# Reshaping a nanobody against a Pseudomonas lipoprotein

The starting design is a nanobody modelled against the edge strands of a lipoprotein from the Pseudomonas syringae group. All structures are computed, so read every effect on binding as a prediction.

Target sequence: MEFSGWAIDTANQDAPKEIRLRLSGYKGTPTTFKDPVIVDRPDLVKVFNNEKLLKTGFALKADLSPLESGGYSVVIEIPGTTSSTLCQTKVLLVIE

Starting design: QVQLVESGGGLVQAGGSLRLSCAVSGRLSSRSTRGWFRQAPGKEREFVAGIPADPRIRYVADSAKGRFTISRDNAKNSVYLQMDSLKPEDTALYYCAAIRREGNIFNDDAGDWDYWGQGTQVTVSS

This is the structural model for those sequences.
């Protein structure tokens, strides 16, 4: 499955250096996917009037076959040096 | 030349149910992701539900969790939204939408969806 969207490092008003996808089920350790394709977002540069936001789009292919049936919270993770920033999408992914 | 036409909207009392339908015509692959968005007066268009090519996978906004069910029928080129336990805050213009690119795609940003219907009004009275 491909997950696409955009993310901004709000602390620096800049494109994040790394983007990860985290799928959190009812129980167990969240599943993390890394290394998306970065997609240029000139529309976000224009909307926010900030040239630093060009490389804020992403597309990530994730293999969901290991996941059990159930509901999963979809979370965008921006890793930091001491902690990660987590962006809840307010969307539930359902696998039957 | 892709057209999406919504139907099934109307006025319903709180706690009631509606089933929205979206007929898809023109050249759009049955392997393209379909979805529903809504827009209440004075608010931005918001994501409601999406269904990719694999019918075992779907995704739904937290606000609709447990109440709304998206489904599709590829033989009829149609997508459906079953809305149960309706609340006054569900009052909105509901849009059918599609992503042109084939495959299983998760995206909740209206700006990244390619095709749109004209919308069907859902009004939930208290």
């Amino acid at each position: 499955m491909e997950f696409s969207g955009w993310a901004i490092d709000t602390a620096n008003q800049d494109a994040p250096k790394e983007i990860r996808l985290r799928l959190s089920g009812y129980k167990g350790t969240p599943t993390t996917f890394k290394d998306p394709v970065i997609v240029d977002r000139p529309d976000l540069v224009k909307v926010f009037n900030n040239e630093k936001l060009l490389k804020t789009g992403f597309a990530l292919k994730a293999d969901l076959s290991p996941l059990e049936s159930g509901g999963y919270s979809v979370v965008i993770e921006i890793p930091g040096t001491t902690s990660s920033t987590l962006c809840q999408t307010k969307v539930l992914l359902v696998i039957e | 030349q892709v057209q999406l036409v919504e139907s099934g909207g109307g006025l319903v009392q709180a706690g009631g149910s509606l089933r929205l339908s979206c007929a898809v015509s023109g050249r759009l692959s049955s392997r393209s992701t379909r979805g529903w968005f809504r827009q209440a007066p004075g608010k931005e268009r918001e994501f409601v539900a999406g269904i990719p090519a694999d019918p075992r996978i779907r995704y739904v906004a937290d606000s609709a969790k447990g109440r709304f069910t998206i489904s599709r029928d590829n033989a009829k080129n149609s997508v459906y939204l079953q809305m149960d336990s309706l609340k006054p805050e569900d009052t909105a213009l509901y849009y059918c939408a599609a992503i042109r690119r084939e495959g299983n795609i998760f995206n909740d940003d209206a700006g990244d969806w390619d095709y749109w219907g004209q919308g069907t009004q859902v009004t939930v009275s208290s």

Numbering is sequential along each chain. The binder's CDR2 and adjoining framework form backbone hydrogen bonds with target K90, L92, V94 and E96, while CDR3 does the same with target E2 and S4. Binder Y59 and F106 cover a hydrophobic patch around target M1, F3, V91 and L93, and salt bridges reach target E2, R41 and E96. Each round swaps binder residues in the template, the best design so far.

## Round 1: R56->L + N107->R + D109->M

R56 bonds to the backbone of target E96, N107 to target S4, and D109 to target W6 and R41. For this variant, predicted affinity falls sharply relative to the template. L56 keeps its backbone bond, but R107 loses the one to S4's backbone and both salt bridges to R41 vanish, possibly loosening CDR3.

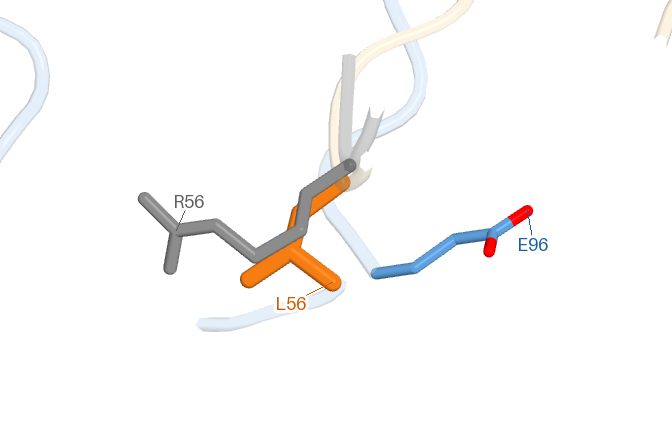
R56->L beside target E96, with the old side chain gray, the new one orange and target residues blue. In every panel, a dashed line is a polar contact in that particular model; the text follows the consensus of the predictions, so the two can differ.

## Round 2: R101->I + N107->Y + D112->E

In CDR3, R101 pairs with target E2, N107 with target S4, and D112 with target R41. These swaps are likely very detrimental to binding. No reliable pose emerges, leaving the cause open.

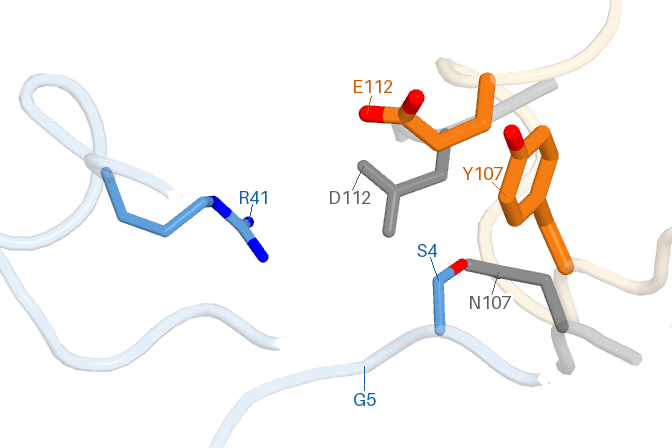
N107->Y and D112->E near target S4, G5 and R41.

## Round 3: Y59->F + D108->S + D109->A + D112->A

Y59 lies on the hydrophobic patch, D108 touches target V91, and D109 and D112 pair with target R41. With these swaps, the modelled binder appears to match the template, which stays. F59 adds target F3, while the alanines give up R41. Either those salt bridges matter little or the new packing offsets their loss.

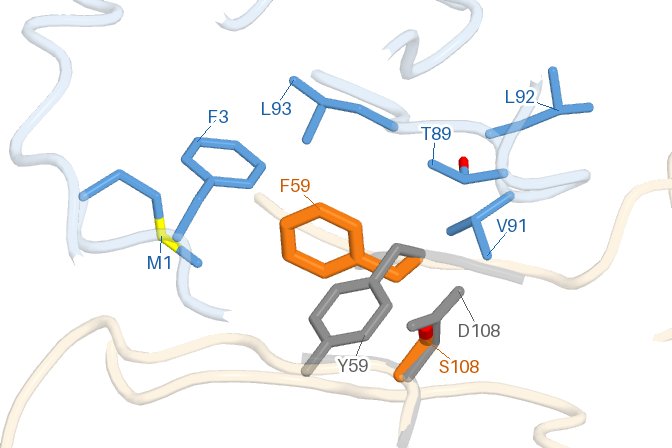
Y59->F and D108->S around target F3, V91 and L93.

## Round 4: R101->K + F106->L + D112->E

R101 and D112 bridge to target E2 and R41, and F106 rests on target F3, V74 and V91. Against the template, the variant is predicted to bind far more weakly. Both bridges disappear despite the conserved charges. L106 reaches target L21 and F58 but loses its backbone bond to E2, suggesting a displaced loop.

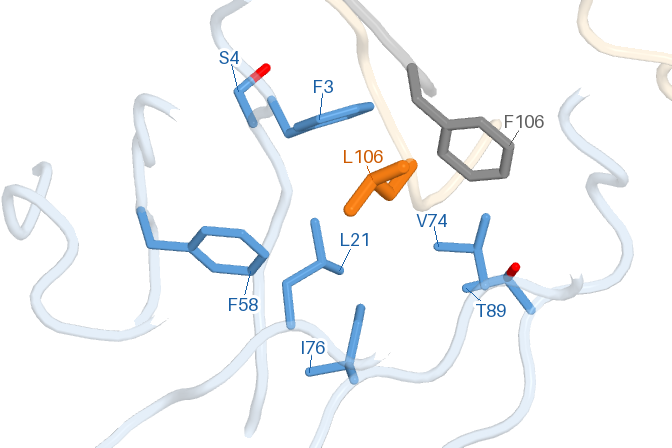
F106->L near target F3, L21 and F58, with the old binder laid onto the new pose.

## Round 5: R58->K + Y59->F + I105->L + N107->S

R58 engages target V94 and E96, Y59 covers the patch, I105 grazes the target's first strand, and N107 bonds to target S4. Following these swaps, the binder is expected to bind more strongly and becomes the template. K58 preserves the old contacts, F59 adds F3, L105 lies against E2, and S107 holds S4's backbone. Closer nonpolar packing may explain the gain.

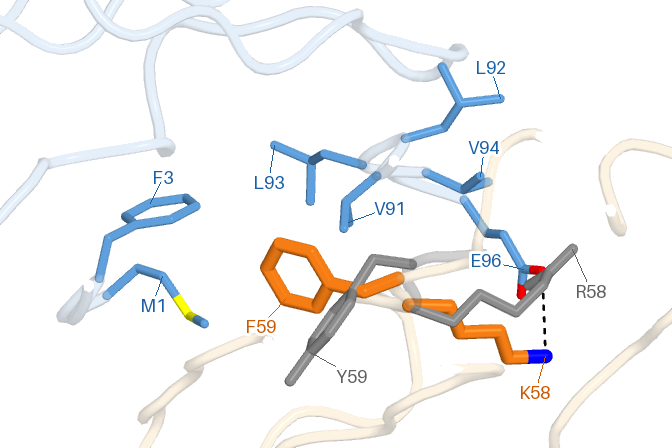
Y59->F and R58->K by target F3, L93, V94 and E96.

## Round 6: R56->K + I57->D + F106->Y

R56 bonds to target E96, I57 brushes target M1, L64, L93 and V94, and F106 sits on target F3 and V91. Predicted affinity drops steeply, and the complex has no dependable pose. One possible cause is D57, since a charge is costly among hydrophobic neighbours.

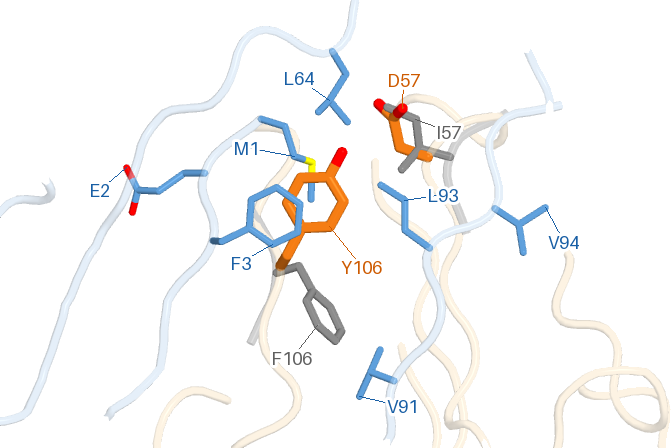
F106->Y and I57->D near target F3, L64 and L93, with the variant laid onto the earlier pose.

## Round 7: K58->R + D108->N + D112->R

K58 contacts target V94 and E96, D108 touches target V91, and D112 now only skims target S4. The combination is likely beneficial for binding and is carried forward. R58 keeps just the V94 backbone bond, while N108 and R112 sit much like their predecessors. The contacts do not explain the gain.

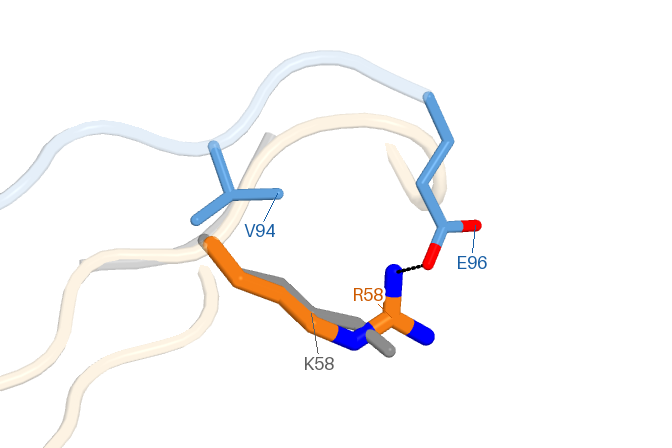
K58->R beside target V94 and E96.

## Round 8: F59->Y + L105->P + N108->F

F59 covers the patch, L105 leans on target E2, and N108 on target V91. The modelled variant appears to underperform the template badly. F108 spreads onto target V74 and T89, but F106 leaves V91 and P105 hardly reaches E2. Proline may distort the loop where it pairs with the target.

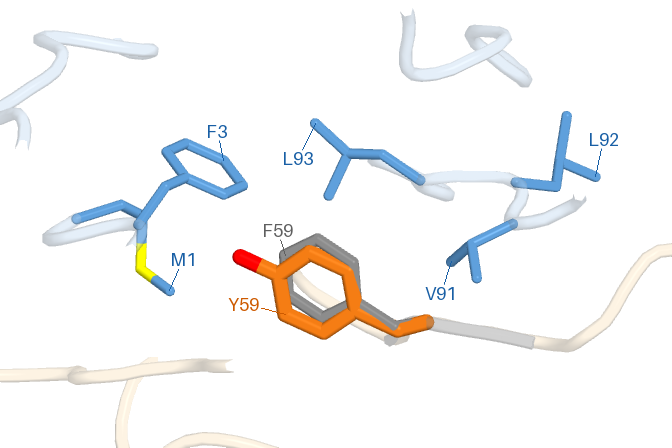
F59->Y over target M1, F3, V91 and L93.

## Round 9: F59->N + N104->Q + N108->Q + D109->S

F59 fills the patch, N104 holds target M1 and E2, N108 meets target V91, and D109 pairs with target R41. The variant is predicted to bind much more weakly than the template. Q104 keeps its contacts and Q108 bonds to target T89, but S109 drops R41 and N59 only grazes the patch. A small polar residue probably covers it poorly.

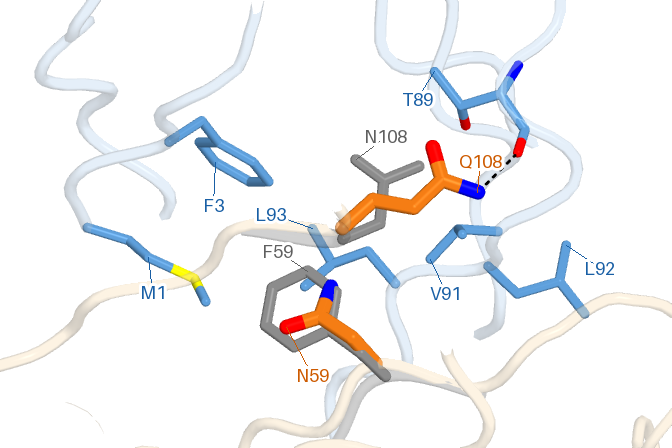
F59->N and N108->Q around target F3, T89 and V91.

## Round 10: F59->Y + L105->I + R112->K

F59's contacts include target F3, L105 rests on target E2, and R112 skims target S4. After these swaps, computed binding is weaker. K112 gains a salt bridge to E2, but Y59 loses F3, I105 slips off E2, and S107 releases S4. Those losses may outweigh the new pair.

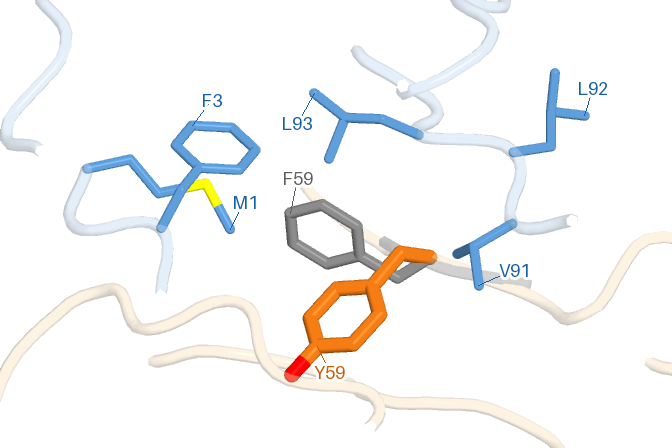
F59->Y beside target F3, V91 and L93.

## Round 11: R56->T + R58->K + N104->V + F106->I

R56 and R58 bond to target E96 and V94, while N104 and F106 both bond to target E2's backbone. Predicted affinity falls. T56 and K58 keep their bonds, but V104 and I106 both release E2. Side chains that branch close to the backbone may suit this stretch of CDR3 poorly.

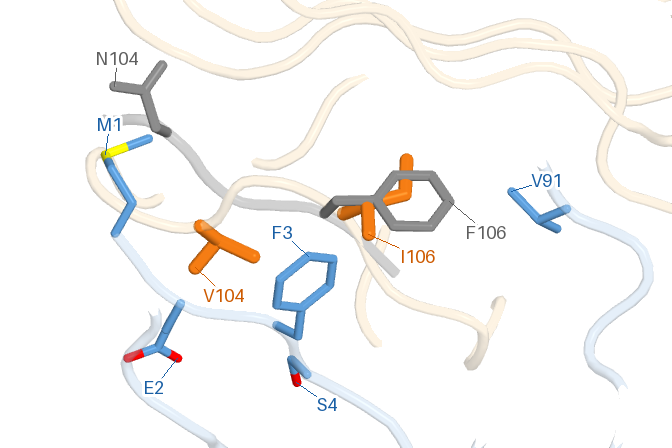
F106->I and N104->V along target M1, E2, F3 and S4.

## Round 12: S107->T + D109->M + R112->V

S107 bonds to target S4, which R112 brushes, and D109 pairs with target R41. This set is likely detrimental to binding. T107 holds S4, while M109 trades R41 for packing along target S4, G5 and W6, and N108 leaves V91. The new packing may not repay those losses.

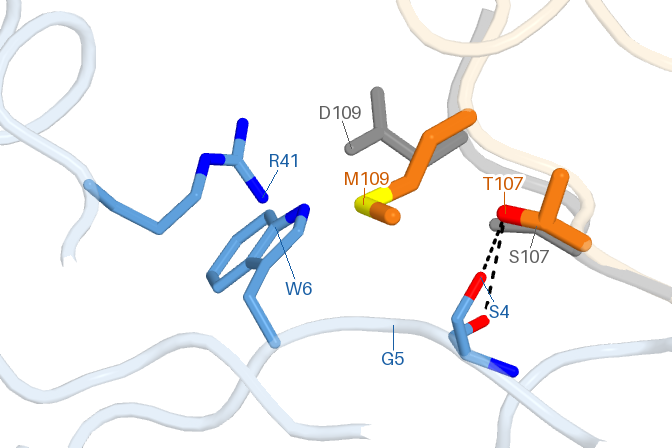
D109->M and S107->T near target S4, W6 and R41.

## Round 13: F59->Y + S107->G + R112->L

F59 lies on the patch, S107 bonds to target S4, and R112 skims it. In the model, this binder appears to fall far short of the template. Y59 retains its contacts and L112 meets S4, but G107 loses the hydrogen bond. Glycine's flexibility may unsettle the loop.

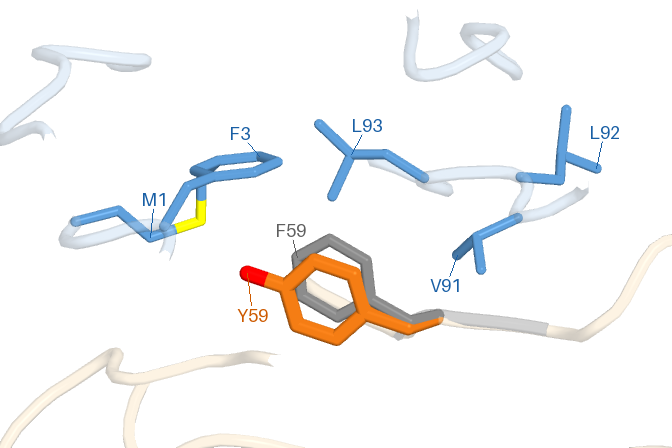
F59->Y against target M1, F3 and L93.

## Round 14: F59->V + F106->L + S107->T

F59 and F106 share target F3 and V91, and S107 holds target S4. The variant is expected to bind far more weakly. CDR3's backbone bonds survive, but neither V59 nor L106 covers F3, suggesting that these smaller side chains underfill the patch.

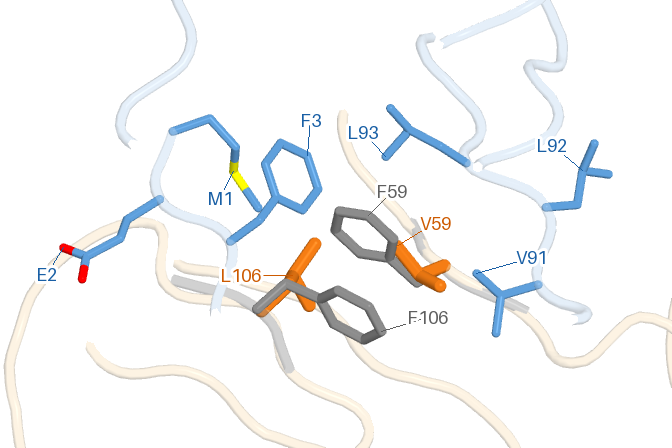
F106->L and F59->V around target M1, F3 and V91.

## Round 15: I57->L + F59->R + N108->P

I57 grazes target L64, L93 and V94, F59 occupies the patch, and N108 touches target V91. Following these swaps, predicted binding is much weaker, with no trustworthy pose. Charge on the patch or proline in CDR3 could be responsible.

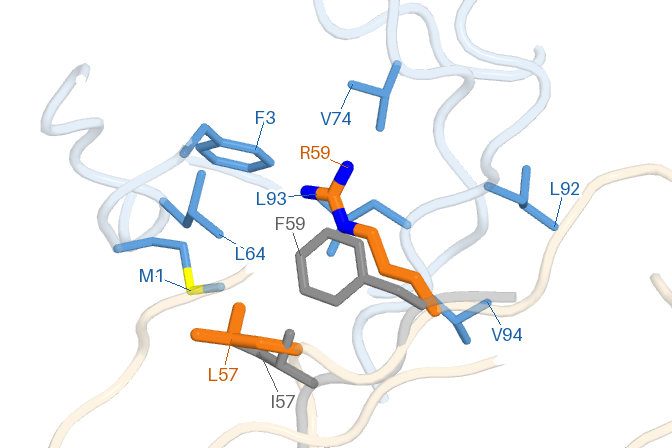
F59->R and I57->L near target F3, L64 and L93, with the variant laid onto the earlier pose.

## Round 16: F106->Y + G111->E + W113->F

F106 holds target E2, F3, S4 and V91, while G111 and W113 make no lasting contact. Predicted affinity rises, making this the template. Y106 keeps the backbone bonds and F3, and F59 extends to target V74. Fuller coverage by F59 may help, even though E111 sits near the like-charged target D43. Tyrosine at 106 alone therefore seems unlikely to explain round 6.

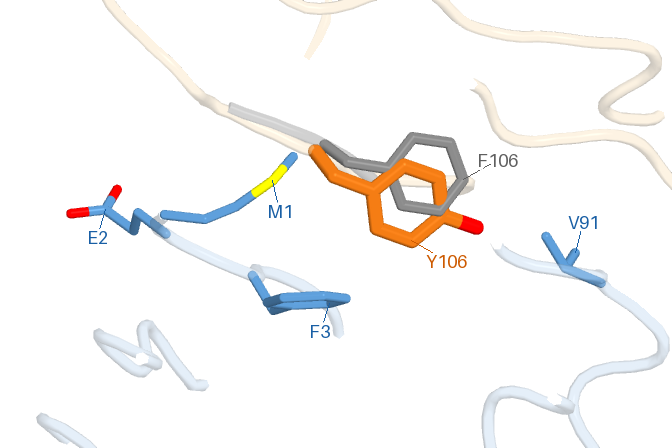
F106->Y beside target E2, F3 and V91.

## Round 17: R56->K + N104->D + L105->R

R56 and N104 bond to the backbone of target E96 and E2, and L105 rests on E2. These swaps are likely neutral for binding, so the template stays. The backbone bonds persist, and R105 takes over R101's salt bridge to E2, apparently an even trade.

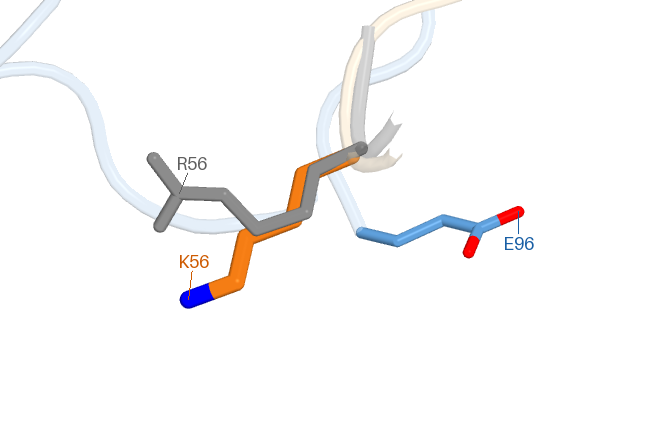
R56->K next to target E96.

## Round 18: F59->Y + L105->I + E111->G

F59 spans the patch, L105 lies on target E2, and E111 is near target D43. The modelled variant appears to underperform the template. G111 removes the like-charge pairing, but Y59 loses target M1, F3 and V74, and I105 only brushes E2. Poorer packing is a plausible cause.

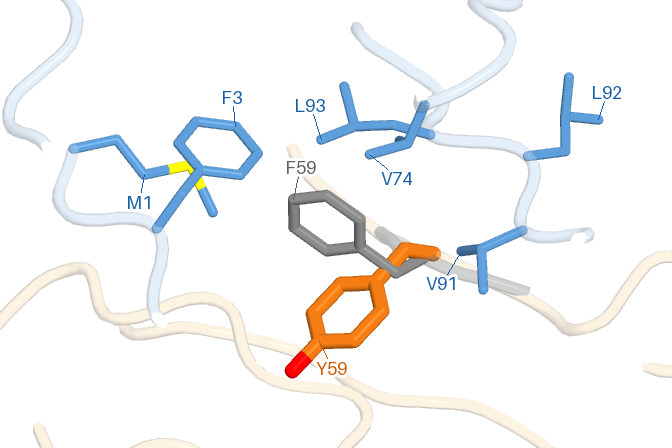
F59->Y among target M1, F3, V74 and L93.

## What this target wants

The best design comes from round 16. It has a confidently modelled interface and is predicted to bind far better than the start, carrying Y59->F + I105->L + F106->Y + N107->S + D108->N + G111->E + D112->R + W113->F.

Final design: QVQLVESGGGLVQAGGSLRLSCAVSGRLSSRSTRGWFRQAPGKEREFVAGIPADPRIRFVADSAKGRFTISRDNAKNSVYLQMDSLKPEDTALYYCAAIRREGNLYSNDAERFDYWGQGTQVTVSS

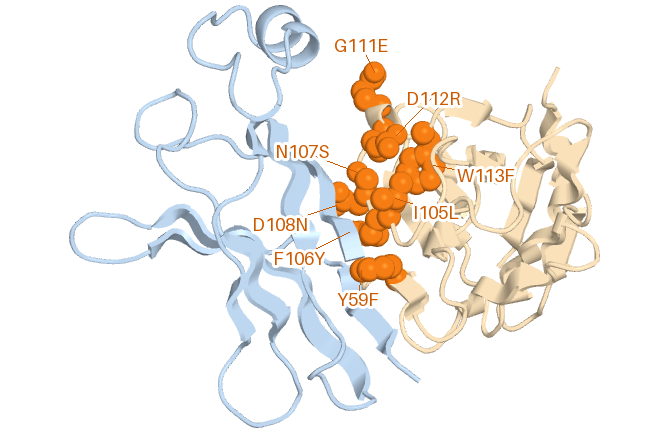
The final complex, with the target pale blue, the binder pale orange and side chains changed from the start as orange spheres.

The predictions favor backbone pairing on both sides of the hydrophobic patch: binder 56, 58, 60 and 62 along target K90 to E96, and binder 104, 106 and 107 along target E2 to S4. Over the patch, they favor phenylalanine at binder 59 and an aromatic ring at 106. Leucine suits 105, and a small hydrogen-bonding residue such as serine suits 107. The final design retains salt bridges to target E2, R41 and E96, though gaining one does not ensure better predicted binding.

They disfavor small or charged residues at 59, aliphatic residues at 106, and proline or glycine where CDR3 meets the target. Every return to tyrosine at 59 also fares worse. All swaps come in groups, so these preferences remain inferences, with none tested alone.